Mutating a nanobody against a Vibrio universal stress protein

The target was a universal stress protein from Vibrio, with this sequence: MSYKHILVAVDLTDESRKLVEKATKLAKSLNAELSLIHVDVSFTETKAERIVARQLDKEQGLDSLVMKNAQELLTSLKDGSDYPIKATLISSGHIDDELEKAVQVHNIDLLICGHHQDFWHLFMSSAKKVMQHIGVDMLIVPFH

The starting nanobody, numbered sequentially along its chain, was: EVQLVESGGGLVQAGGSLRLSCVASGITFSLYAKAWYRQPPGNERDWVATIIINRPISADSVKGRFTVSRDNAKNTLYLQMNSLEPEDTATYYCWDFFDDIWGQGTLVTVSS

In silico complex, binder last:
């Protein structure tokens, strides 16, 4: 009765590098698979802001540039690890929906999320429902 | 700040039992993700058992003999060690996932 596949949600900060290091230590001990996901969480934006952002992205490639930076960070974390990273995932949308999709598609049985102001605010407003909605054991690590 | 203090180690004969304690202190503690590791003399630190949320998980080498548990009211993690063998001789450390901190360790010596 051990965890087989751990997913770490990262937010592209130095705190996420530390979180991945801790999660690697845990995964190595449990002989579990380890994967990383970044969810671009622009959920505080209004429809008008999203329309403007799409226009800027279309003209200047801002979404492409954001995805490139996220991929570079995840690749750096994978290449720098002495423990195999099975998958590095990037998605965009609401964090609970994207995490649930990743959990189902990749058969995740432990989800580790660091404290990110945007993610934490979403979880605090509906934490019990989000945990039940994801349907997986979850560790939320507060950073100060 | 979080601090971890292990206790309960000592000298025990093979086949015997010990219960180790790890008392967590600080402003905020979390017993949701803590582990026991051990370092045999002259060797690297090896994983023994982990408790994640409500799941205790043990290494194959101690499965069925060692049990990790917790008492949230006392902020204490336990390692119950039964059927001890000389190969279990080591310094035992408590590790906290959230803060990535270790205790100072408690020595367990199992004599033949």
């Amino acid at each position: 009765m051990s965890y087989k596949h751990i997913l770490v949600a990262v937010d592209l900060t130095d705190e996420s590098r530390k979180l991945v290091e801790k999660a690697t230590k845990l995964a190595k001990s449990l002989n579990a698979e380890l994967s990383l996901i970044h969810v671009d969480v622009s959920f505080t934006e209004t429809k008008a802001e999203r329309i403007v952002a799409r226009q800027l992205d279309k003209e200047q490639g801002l979404d492409s540039l954001v995805m490139k930076n996220a991929q570079e960070l995840l690749t750096s974390l994978k290449d720098g690890s002495d423990y195999p990273i099975k998958a590095t995932l990037i998605s965009s949308g609401h964090i609970d929906d994207e995490l649930e999709k990743a959990v189902q598609v990749h058969n995740i049985d432990l989800l580790i999320c660091g404290h990110h102001q945007d993610f934490w605010h979403l979880f605090m407003s509906s934490a019990k429902k989000v945990m039940q909605h994801i349907g997986v054991d979850m560790l939320i690590v507060p950073f100060h | 700040e979080v601090q971890l203090v292990e206790s309960g180690g000592g000298l025990v004969q093979a086949g015997g039992s010990l219960r180790l304690s790890c008392v967590a202190s600080g402003i905020t503690f979390s017993l949701y993700a803590k582990a026991w590791y051990r370092q045999p003399p002259g060797n690297e630190r090896d994983w023994v058992a982990t408790i994640i949320i409500n799941r205790p998980i043990s290494a194959d080498s101690v499965k069925g003999r060692f049990t990790v548990s917790r008492d949230n009211a006392k902020n204490t993690l336990y390692l119950q060690m039964n059927s001890l063998e000389p190969e279990d001789t080591a310094t035992y450390y408590c590790w906290d996932f959230f803060d990535d901190i270790w205790g100072q360790g408690t020595l367990v010596t199992v004599s033949s």

Every structure here, and every gain, loss or lack of change, was computed rather than measured.

The first mutant, F97A in the binder's CDR3, was far less likely to bind than the starting design, by the model. The phenylalanine had lain against the target's helix residues K22 and L26 and its strand residues I112, L139 and V141. With alanine, the model could not place the binder reliably. A methyl group probably left too much of this largely hydrophobic patch uncovered.

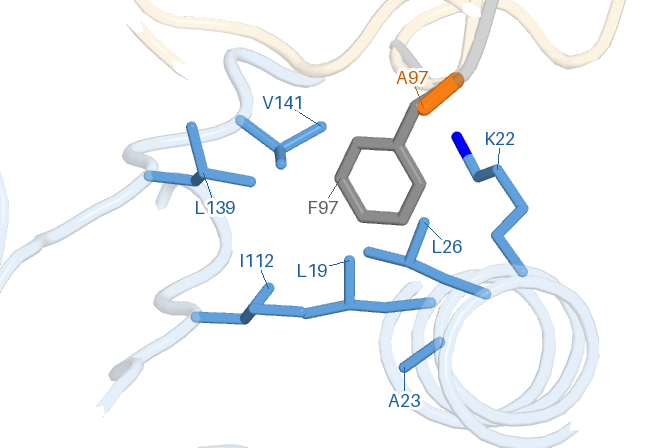
F97A overlaid on the earlier pose near target K22, L26, I112, L139 and V141, with the old side chain gray, the new one orange and target residues blue. Dashes in these pictures mark polar contacts in a single prediction; a bond that most other predictions lack is treated as absent in the text.

I52V, in CDR2, had a negative predicted effect. Isoleucine had touched target Y3, L26, L110 and L139. Valine, one carbon smaller, kept the others but no longer reached L26. Binder T50 picked up a contact with target L30, which apparently did not make up for the lost hydrophobic packing. The starting design remained the current lead.

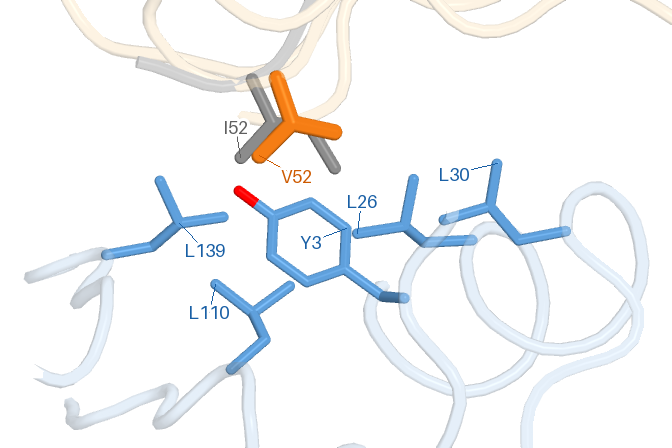
I52V with target Y3, L26, L30, L110 and L139.

The predicted effect of F97Y was strongly negative. Tyrosine retained the ring that had sat between the target's helix and strands, yet no dependable binding pose emerged. Its added hydroxyl may have been too crowded there, or costly to bury among nonpolar side chains without a hydrogen-bond partner.

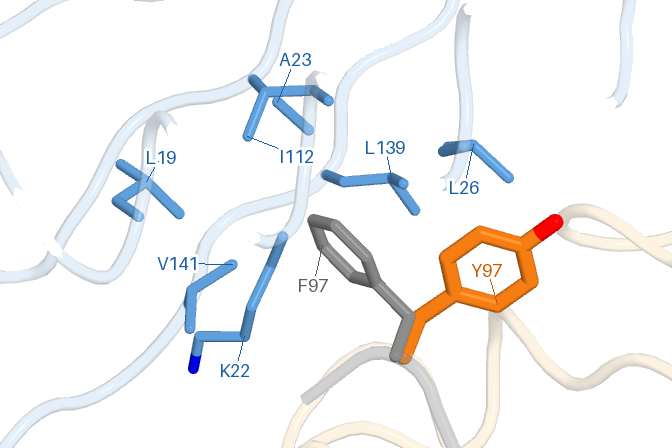
F97Y overlaid on the earlier pose, among target K22, L26, I112, L139 and V141.

The CDR3 double mutant F97V/F98I was much less likely to bind, according to the model. Besides removing the ring at position 97, it replaced binder F98, which had rested on target V141 and made a backbone hydrogen bond to target K22. The binder's placement became uncertain. Smaller, branched side chains may have been poor substitutes for flat rings, although the effects of the two mutations could not be separated.

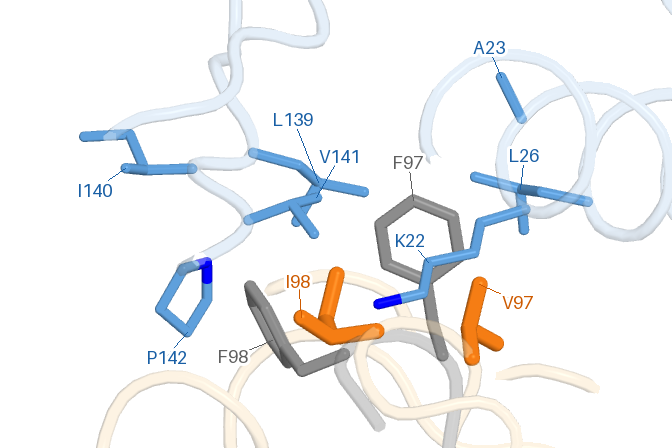
F97V/F98I with target K22, L26, L139, V141 and P142.

T28G, in CDR1, had a large negative predicted effect. Neither threonine nor glycine made a lasting contact with the target, but binder I53 lost its packing against target L139. Glycine allows more backbone motion, so it may have loosened CDR1 and disturbed the neighboring loop. The contacts alone did not explain so large a drop.

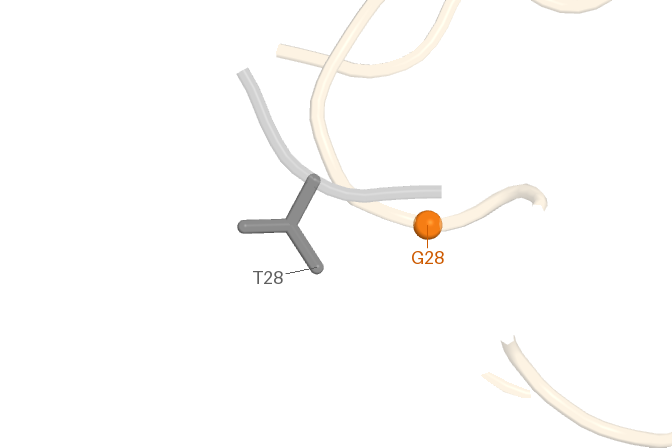
T28G with the old binder overlaid on the new pose and no target residue near enough to draw.

By the model, F97R made binding far less likely. Where phenylalanine had fitted against target L26, I112, L139 and V141, arginine gave no trustworthy pose. Its charged tip needs water or polar partners, which these side chains were unlikely to supply.

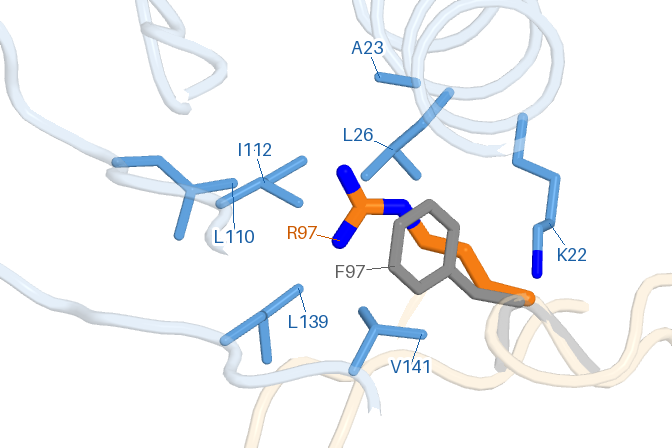
F97R overlaid on the earlier pose, near target K22, L26, L110, I112, L139 and V141.

F98Y had a positive predicted effect, and this mutant became the current lead. Tyrosine preserved the backbone hydrogen bond to target K22 and the packing against target V141, and it also reached target P142. The slightly longer side chain may have covered more of the end of that strand. The same added hydroxyl had been poorly tolerated at binder position 97, which suggested that position 98 had more room or better access to water.

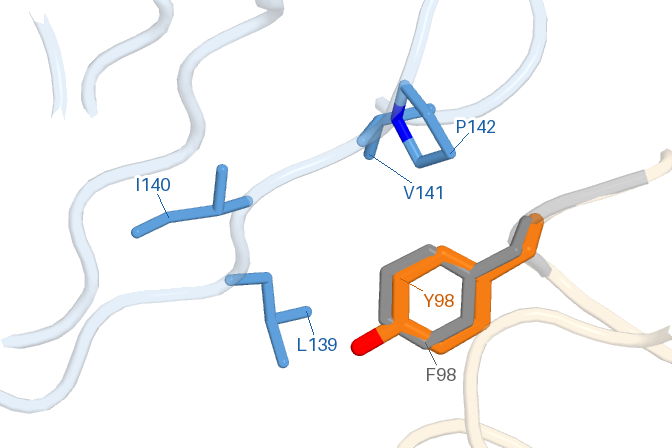
F98Y beside target L139, I140, V141 and P142.

With I53V in CDR2, the binder was less likely to bind than the current lead, by the model. Isoleucine had packed against target D137 and L139, whereas valine only grazed M138 and L139. As at binder position 52, the shorter side chain seemed to lack the reach for close packing.

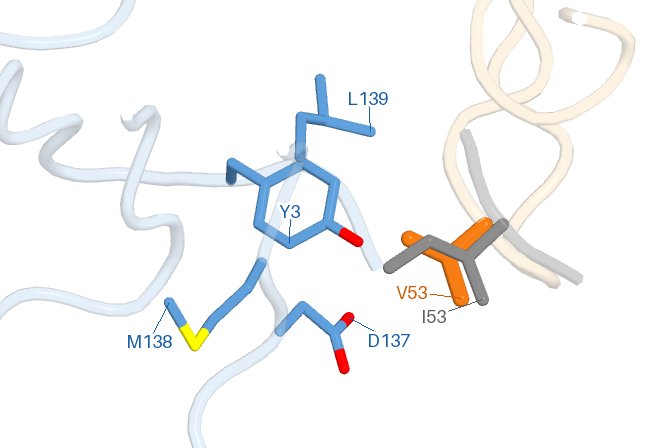
I53V with target Y3, D137, M138 and L139.

The predicted effect of I57M, also in CDR2, was neutral, and the mutation was not kept. Methionine lay against target S2, Y3 and L30, just as isoleucine had. This spot beside the target's N-terminus appeared to accept either a branched or an unbranched hydrophobic side chain.

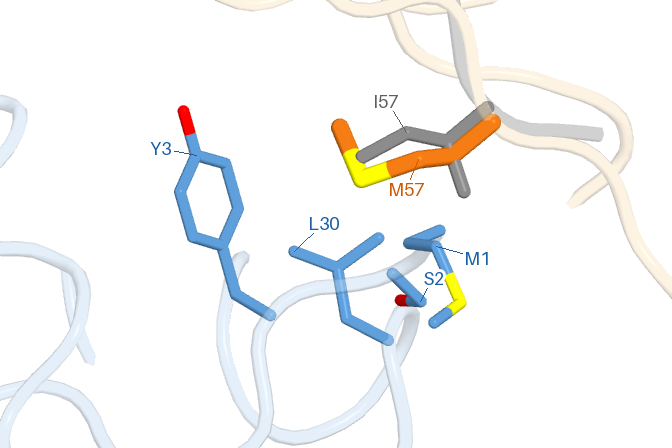
I57M with target M1, S2, Y3 and L30.

A33S/D99P left the binder far less likely to bind, in the model's estimate. In CDR1, A33 had sat against target L139, while D99 in CDR3 had only brushed target H144. The mutant could not be positioned with confidence. Serine may have put a polar group against the leucine, or proline may have distorted the loop carrying binder F97 and Y98, but neither mutation was tried alone.

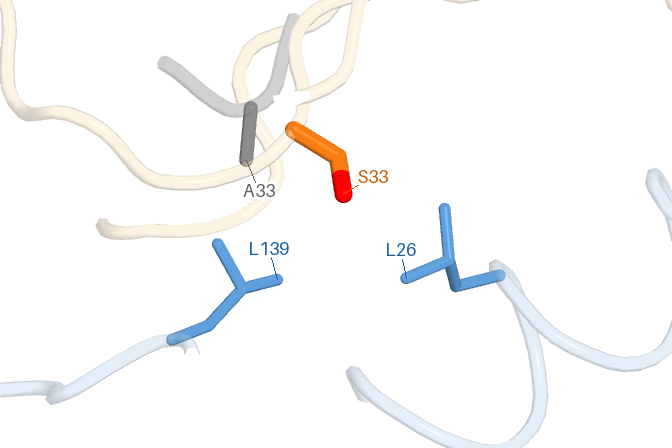
A33S overlaid on the earlier pose, near target L26 and L139.

Y32D/N54E made little predicted difference and was not carried forward. Position 32 in CDR1 only skimmed target L139, whether tyrosine or aspartate, and position 54 in CDR2 had no persistent contact before or after. Both new negative charges probably stayed mostly in water.

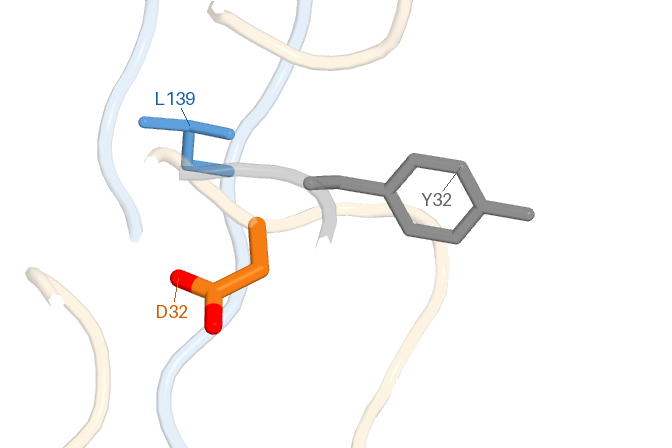
Y32D near target L139.

Y32D/K34M, both in CDR1, made the binder more likely to bind, by the model, and these mutations joined F98Y in the current lead. Binder D32 skimmed target L139 as tyrosine had, and neither lysine nor methionine at position 34 steadily touched the target, so the contacts did not explain the gain. Position 34 usually points into a nanobody's core, where methionine would be more comfortable than a charged lysine. The neutral result of Y32D/N54E hinted that K34M mattered, but it was never tested alone, so the gain belonged to the pair.

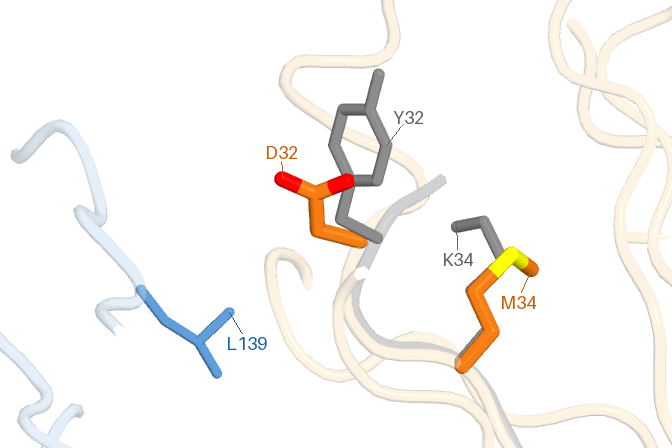
Y32D/K34M with target L139.

I57M, tried again on the new current lead, had a neutral predicted effect. Methionine retained the contacts with target S2, Y3 and L30, and binder R55 gained one with target M1. A contact with a chain end, which is often mobile, may have been worth little. The current lead kept I57.

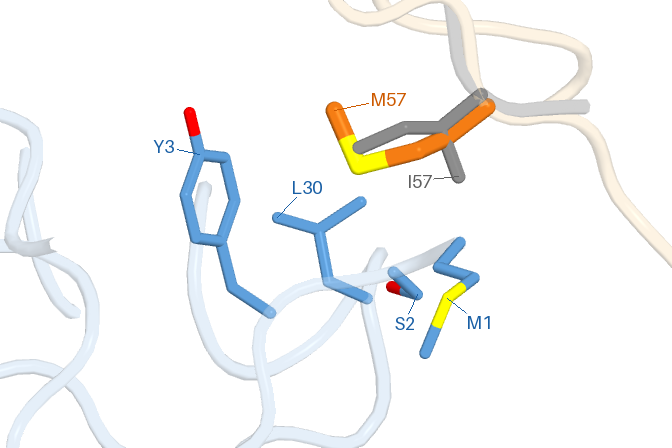
I57M beside target M1, S2, Y3 and L30.

The CDR1 mutant F29V was about as likely to bind as the current lead, by the model, and was not kept. Both phenylalanine and valine rested on target P142, suggesting that this contact needed only a modest nonpolar surface.

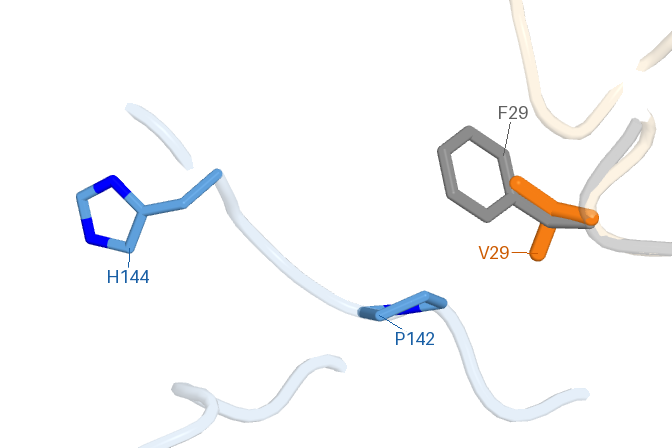
F29V with target P142 and H144.

For F97V/D100G, the predicted effect was strongly negative. In CDR3, D100 had leaned on target K22 and formed a salt bridge with target K25. The mutant gave up both that charge and the ring at position 97, and the model found no convincing pose. The earlier results suggested that losing F97 could have been enough, so the value of the salt bridge remained unknown.

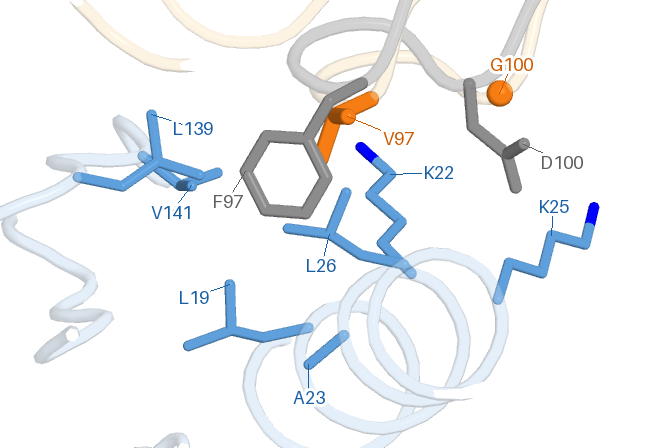
F97V/D100G with target K22, K25, L26, L139 and V141.

P56K/I57M, in CDR2, left the modelled likelihood of binding essentially unchanged. Neither proline nor lysine at position 56 held a contact with the target, and methionine again matched isoleucine against target S2, Y3 and L30. Binder R55 gained packing against target M1 and a hydrogen bond to its backbone, but these additions at the chain end again seemed to count for little. Neither mutation was kept.

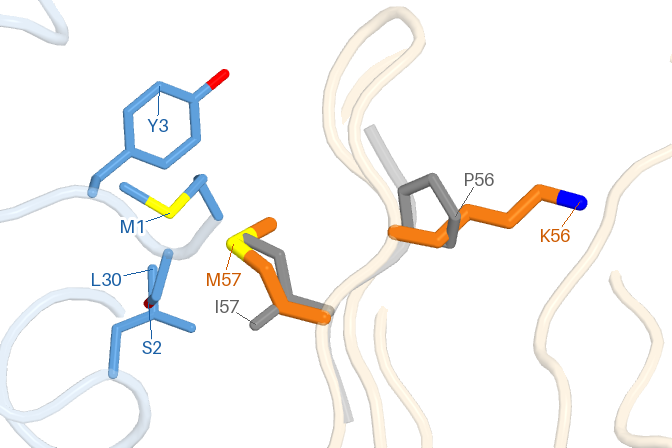
P56K/I57M with target M1, S2, Y3 and L30.

I53L was neutral in its predicted effect, and the current lead stayed as it was. Leucine maintained the packing against target D137 and L139 that had weakened with valine. Taken together, the two mutants suggested that size mattered more here than where the side chain branched.

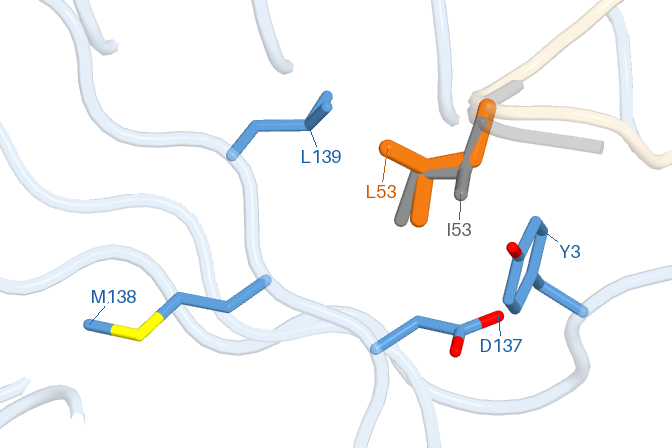
I53L with target Y3, D137, M138 and L139.

The model rated F97W far less likely to bind. Tryptophan still touched target K22, L26, I112, L139 and V141 and added a hydrogen bond to the backbone of K22, while binder Y98 regained a contact with target P142 that the current lead lacked. However, the binder's framework residue W47 lost its hold on target S29 and L30, and binder D100 no longer packed against target K22. The larger ring may have fitted only by shifting the binder along or away from the helix, so that local gains came at a greater cost elsewhere.

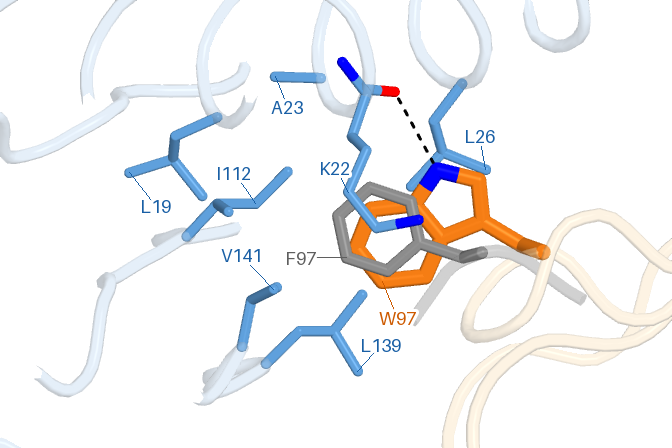
F97W among target K22, L26, I112, L139 and V141.

The best design overall carried Y32D/K34M/F98Y. By the model, it was far more likely to bind than the starting nanobody, and its interface was predicted with confidence. Its sequence was: EVQLVESGGGLVQAGGSLRLSCVASGITFSLDAMAWYRQPPGNERDWVATIIINRPISADSVKGRFTVSRDNAKNTLYLQMNSLEPEDTATYYCWDFYDDIWGQGTLVTVSS

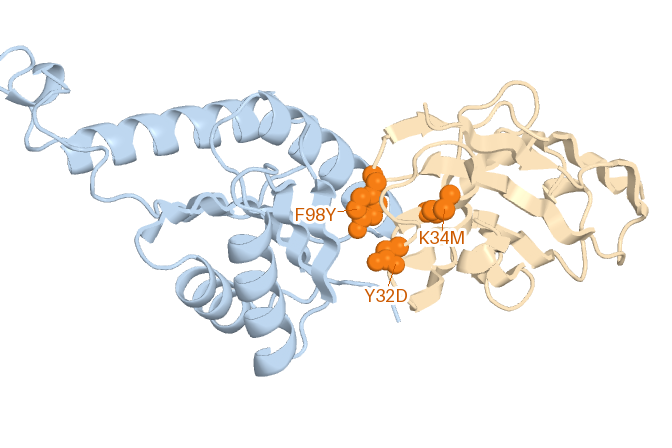
The whole final complex, with the target pale blue, the binder pale orange and the side chains changed by Y32D/K34M/F98Y as orange spheres.

The predictions favored a binder that closely covered the hydrophobic surface formed by target L26 and L30 on the helix and L110, I112, L139 and V141 on the strands. At its center they favored phenylalanine at binder position 97, since every mutant with a smaller, larger, more polar or charged residue there fared far worse. Beside it, tyrosine was preferred to phenylalanine at position 98. In CDR2, they favored aliphatic side chains with enough reach: isoleucine at 52, isoleucine or leucine at 53, and isoleucine or methionine at 57. Position 29 in CDR1 accepted either phenylalanine or valine.

The best design also retained binder A33 against target L139, binder W47 and W95 along the target's helix, and salt bridges from binder R55 to target D137 and from binder D100 to target K25, though none of these was tested by a single mutation. Away from the main contacts, the predictions favored binder D32 and M34 together. The changes they argued against were replacing F97, shortening I52 or I53 to valine, placing glycine at position 28, and combining serine at 33 with proline at 99.